Minibinder swaps against an Asp23/Gls24 family envelope stress response protein

The binder covers a surface of this Bacillota protein made up of a hydrophobic helical patch, an exposed β-strand edge with a helix beside it, and the C-terminal tail. The 92-residue minibinder lays its first and third helices over the patch and tail, and pairs its first strand with the target's strand.

Target sequence: MPNKIISKDGTITITKDVIADIAGAATIECYGIVGMATQTLQDSLFQLIGTESLNKGISVKTKDDKISIDLYILVSYGTKISVVAQNIIENVRYKVEKLTGVGIEKINVIVQGVRTID

Starting binder: SEEKELIELAEKFKKADEAIKEEAKKLGILPEIGLRYFEKDGKVVEALDEVIKESKNEEAKEIAKEAKKIFDEFMEKSVELQKRMREERRKQ

All structures and outcomes here come from a model's predictions, and none is measured in an experiment. Each mutant is built on, and compared with, the best design so far, called the reference. Swaps are always in the binder, and they come in groups, so the share of any one swap is an inference.

E11M+M75F+L81F sharply reduces predicted binding. The model cannot place this mutant with confidence, so only the old contacts are known. In the starting design, the third helix sets M75 against target V114 and L81 against target I49, while E11 only grazes target Q42. Rigid aromatic rings may fit poorly where those more adaptable aliphatic chains sit.

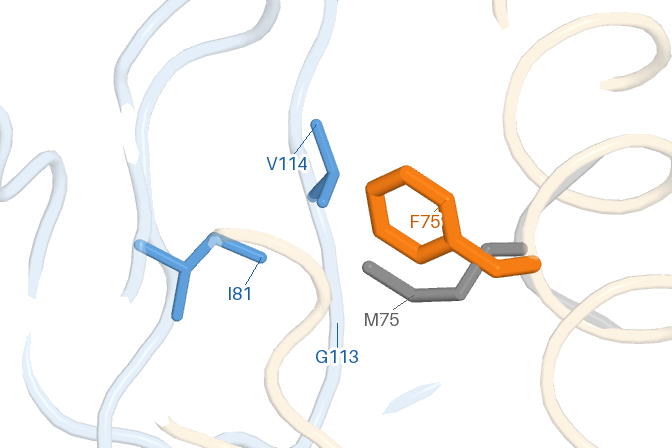
M75F near target I81, G113 and V114, overlaid on the reference pose, with the old side chain gray, the new one orange and target residues blue. Throughout, dashed lines are the polar contacts of just the one model drawn; a bond that most other predictions lack is treated as absent in the text.

K68M+Q82E+R86E ranks far lower, again without a reliable pose. K68 has no lasting contact, but Q82 hydrogen-bonds to the backbone of target V114 and T116, and R86 also bonds to T116. Glutamate cannot donate hydrogen bonds as these side chains do, and it brings negative charge toward target D118, both plausible costs.

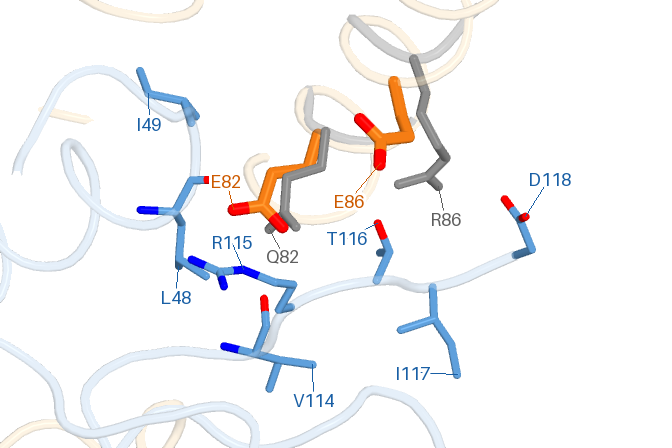
Q82E and R86E overlaid on the reference pose, near target V114, R115, T116 and D118.

With F13Y+F71L+L81V+R90N, predicted affinity falls. Y13 and L71 still touch target L41, as both phenylalanines do, and position 90 stays clear of the target. The shorter V81 hardly reaches target I49. Thinner hydrophobic packing may explain the drop, which new contacts from L35 to target I81 and M75 to target Q112 do not offset.

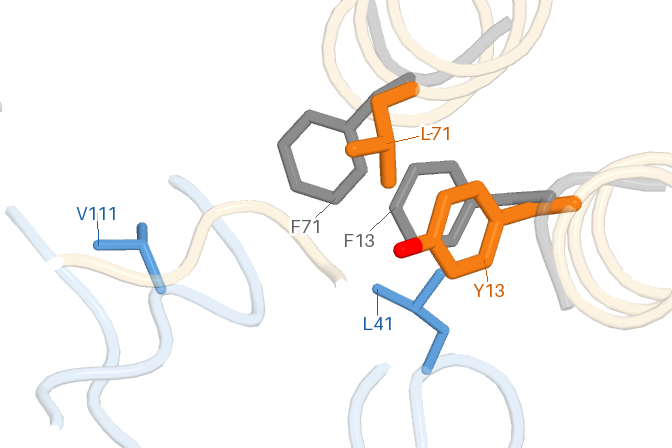
F71L and F13Y with target L41 and V111.

R36P+E39V+L81A is predicted to be strongly deleterious, and its placement is uncertain. In the reference, R36 lies across target N108 and I110, and E39 forms a salt bridge with target R93. Proline lacks a backbone NH and tends to distort a strand, valine cannot pair with a charge, and alanine is probably too short to reach target I49.

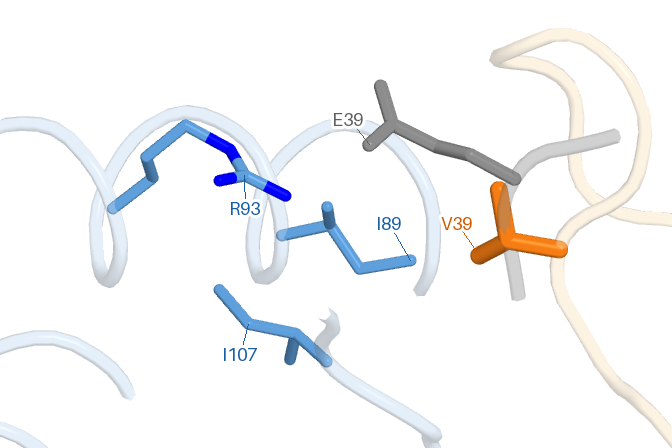
E39V with target I89, R93 and I107.

L35F+E39D+Q82A ranks much lower, with no dependable model of the complex. L35 pairs with target V111 through its backbone, which phenylalanine could also do if the ring fits. Aspartate keeps the charge of E39 with less reach toward target R93, and A82 has no amide to bond with the target's tail.

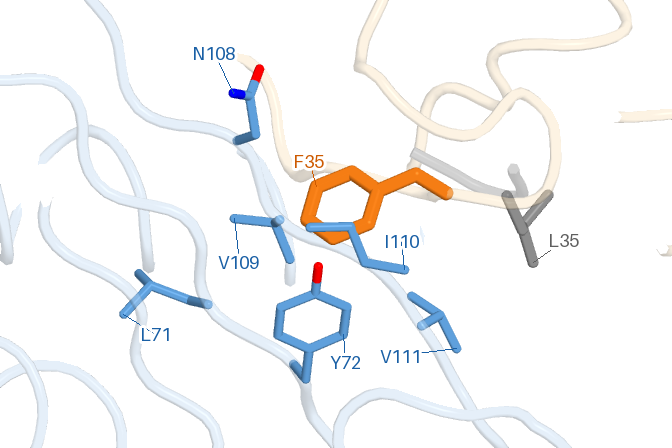
L35F overlaid on the reference pose, near target Y72, V109, I110 and V111.

For L30P+L81I+Q82A+M85E, predicted binding drops steeply and the pose is unresolved. L30 is a loop residue without a steady contact, whereas L81 and M85 both cover target I49. The mutant reshapes one of that pair, puts a charge on the other and removes the Q82 amide, so both the patch and the tail probably lose support.

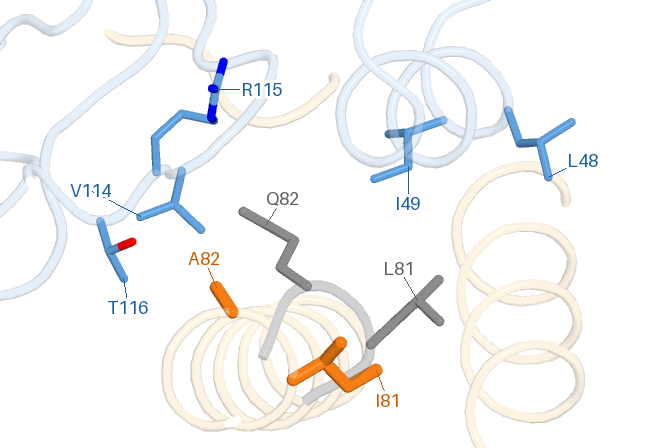
Q82A and L81I with target L48, I49, V114 and T116.

F13L+Y37L+F71L greatly reduces predicted binding, leaving no trustworthy pose. Y37 bonds through its backbone to target V109 and spreads its ring over target I81, S82, A85 and V111. Leucine could keep the backbone bond but is unlikely to fill that space. Both rings beside target L41 become leucines as well.

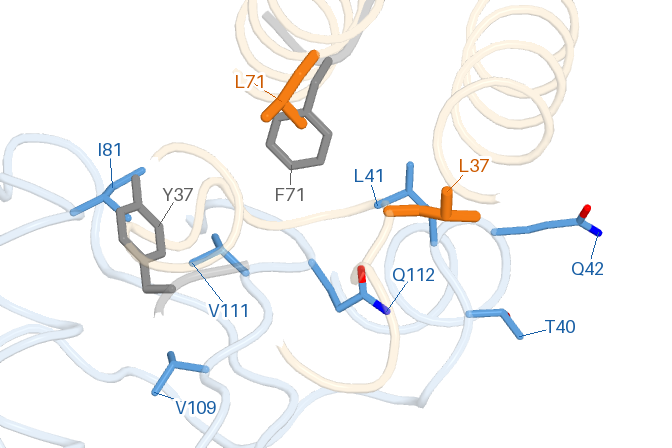
Y37L and F71L overlaid on the reference pose, near target L41, I81, V109 and V111.

Predicted affinity falls heavily with E32L+F71Q+S78R+Q82R, which the model cannot dock convincingly. E32 only brushes target Y72, but F71Q puts a polar group beside target L41. S78 sits close to target L45, L48 and V114, where arginine may lack room, and arginines at 78 and 82 could be repelled by target R115.

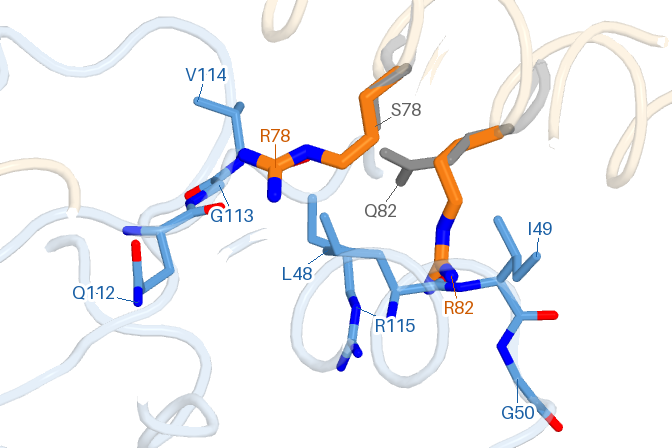
Q82R and S78R overlaid on the reference pose, near target L48, I49, V114 and R115.

P31A+I33G+F38Y greatly improves predicted binding. Neither P31 nor I33 holds a steady contact, but A31 now rests on target N108 and I110, G33 lies lightly against target I110 and Q112, and G34 gains a backbone hydrogen bond to Q112. Removing a rigid proline and a branched side chain probably lets this loop settle along the target's strand. Y38 meets target K106, where F38 only skims nearby residues. K83 also reaches target T116, although R36 loses target N108 and Q82 no longer packs against T116. This mutant becomes the reference, and all three swaps carry forward.

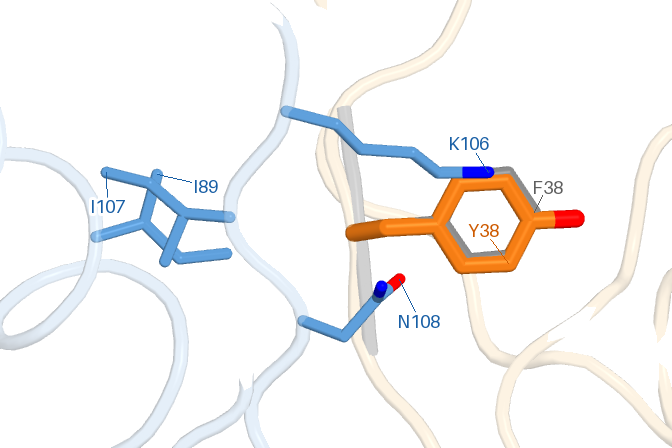
F38Y with target I89, K106, I107 and N108.

E3Y+L35R+Y37H+F71M ranks far below the new reference, and no clear pose emerges. E3 lies against target I49, and F71 against target L41 and Q112. At the paired strand, the mutant adds a charge at 35 and replaces the broad Y37 ring with a smaller, more polar one, likely a poor match for target I81 and V111.

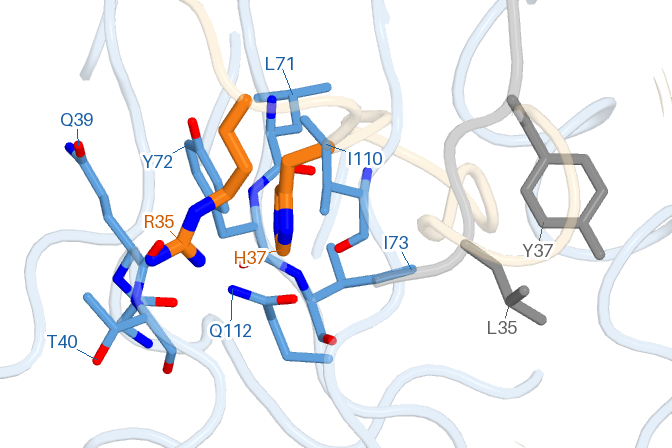
Y37H and L35R overlaid on the reference pose, near target Q39, Y72, I110 and Q112.

F13L+E32D+L35R+S78D is predicted to be highly deleterious, even though D78 forms a salt bridge with target R115 and R35 keeps the backbone bond to target V111. L13 loses target L41, D32 loses the faint contacts of E32, and E3 and I7 lose target I49, Q42 and F46. The new charge pair apparently cannot make up for a first helix that lets go of much of the patch.

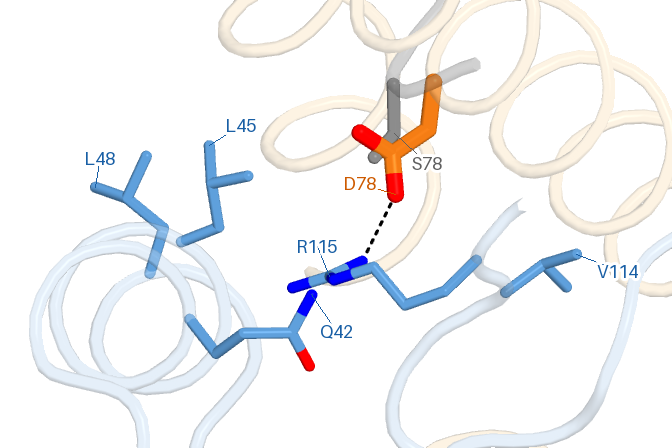
S78D with target L45, L48, V114 and R115.

A31P+G34A+R86K brings a large fall in predicted affinity. Restoring proline removes the contacts of position 31 with target N108 and I110, while A34 keeps the bond to target Q112. K86 bonds to the backbone of target I117 and touches D118, but lacks the arginine's hydrogen bond to T116 and salt bridge with D118. The loop, the tail or both could account for the loss.

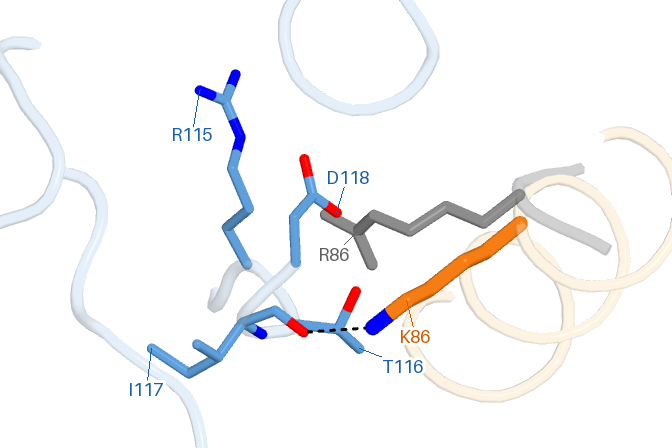
R86K with target R115, T116, I117 and D118.

Predicted affinity rises with E3L+I7L+R36I+K68E. L3 trades the glutamate's contact with target I49 for L45 and F46, and L7 adds target L45 to Q42 and F46. Leucine suits both a helix and this nonpolar surface. I36, a β-branched residue suited to strands, covers target N108 as well as I110, while position 68 remains out of contact. Better hydrophobic packing is the likely reason, and the reference now takes on all four swaps.

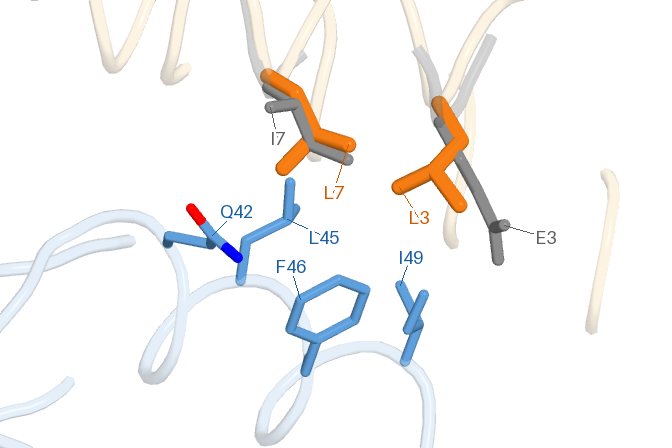
I7L and E3L with target Q42, L45, F46 and I49.

E32I+G34Y+V44N+F71Y strongly reduces predicted binding, and the model settles on no pose. Tyrosine at 34 may crowd the loop where it bonds to target Q112. V44N makes the second strand's contact with target Q86 and I89 polar, and F71Y adds a hydroxyl near target L41.

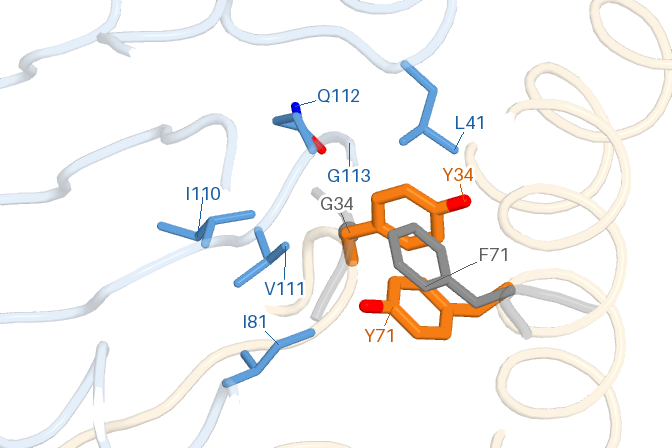
G34Y and F71Y with target L41, I110, V111 and Q112.

A31P+E32S+G33V ranks far lower. P31 loses target N108, S32 only skims target I110, and V33 brushes target Q39, T40, L41 and Q112 without packing firmly. The G34 bond to Q112 disappears. Because all the swaps lie in one loop, this mutant is good evidence that the loop's shape matters to the prediction.

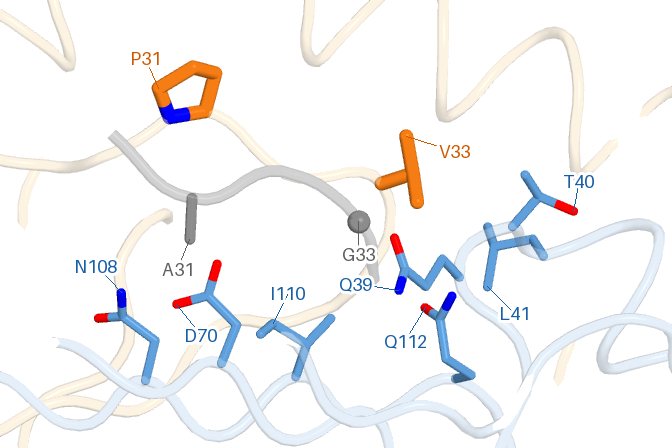
G33V and A31P with target Q39, L41, N108, I110 and Q112.

With G33I+E39W+F74V, predicted binding is much reduced. I33 makes only glancing contacts, and A31 loses target N108. W39 lies against target I89 but gives up the salt bridge with R93. The smaller V74 keeps target L45 and loses L41, while L3 and L7 both leave L45. The costs seem to be spread over the loop, strand and patch.

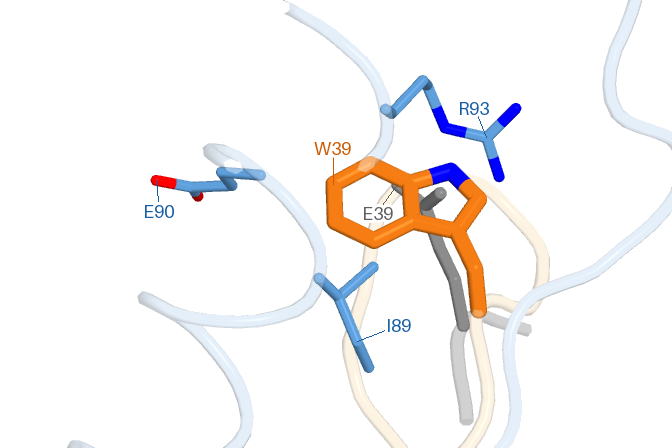
E39W with target I89, E90 and R93.

A31E+G33A+L35N+V79I is predicted to be markedly deleterious. N35 keeps the backbone bond to target V111, and I79 touches target Y77 and T116 just as valine does. E31, however, loses target N108, and both G34 and F71 lose target Q112. A33 makes the same light contacts as glycine, but it or E31 may displace the loop.

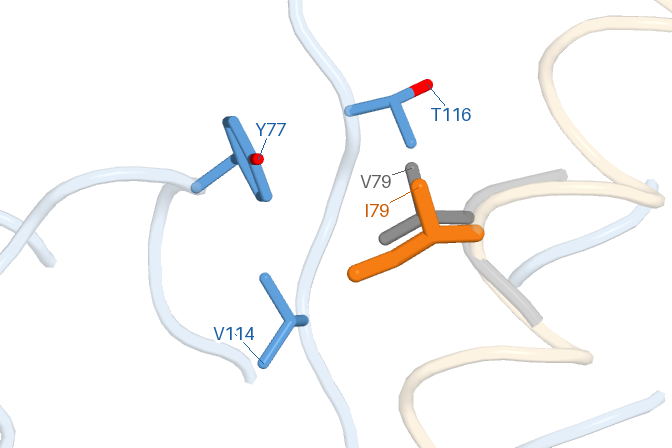
V79I with target Y77, V114 and T116.

Predicted affinity falls sharply for F74D+L81M+R86I. D74 loses the ring's contacts with target L41 and L45, M81 loses target I49, and I86 touches target D118 but has neither the salt bridge nor the bond to T116. L3 and L6 also come away from the patch, suggesting that a charge at 74 unsettles the surrounding hydrophobic cluster.

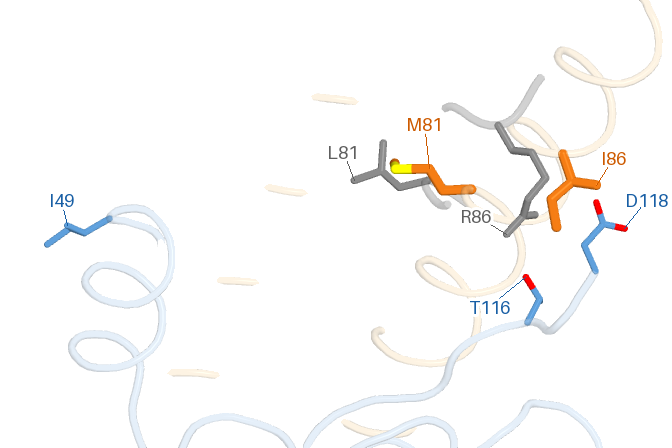
R86I and L81M with target I49, T116 and D118.

The best design overall is the starting binder with E3L+I7L+P31A+I33G+R36I+F38Y+K68E. It ranks far higher than the start and has a confidently predicted interface.

Final binder: SELKELLELAEKFKKADEAIKEEAKKLGILAEGGLIYYEKDGKVVEALDEVIKESKNEEAKEIAKEAEKIFDEFMEKSVELQKRMREERRKQ

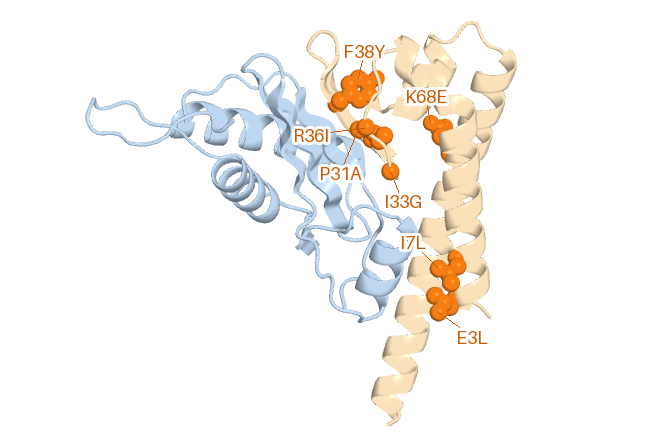
The whole final complex, with the target pale blue, the binder pale orange and side chains that differ from the start as orange spheres.

On the target's patch of L41, L45, F46 and I49, the predictions favor hydrophobic binder residues: leucines at 3, 6, 7 and 81, phenylalanines at 13, 71 and 74, and M85. Along the target's strand, they favor backbone pairing through binder positions 35 and 37, a broad ring at Y37, and I36 and Y38 against target I110, N108 and K106. The preceding loop does best with small, flexible residues, A31, G33 and G34. Binder V44 covers target I89, and E39 supplies a long acidic chain for target R93. The target's tail is best matched by nonpolar M75 and V79, a hydrogen-bonding amide at Q82, and R86 reaching target T116 and D118.

The predictions disfavor mutants that stiffen or enlarge the loop, shrink Y37, replace Q82 or R86, or put small or polar side chains on the patch. These preferences come from grouped swaps, so they are firmer for regions than for single positions.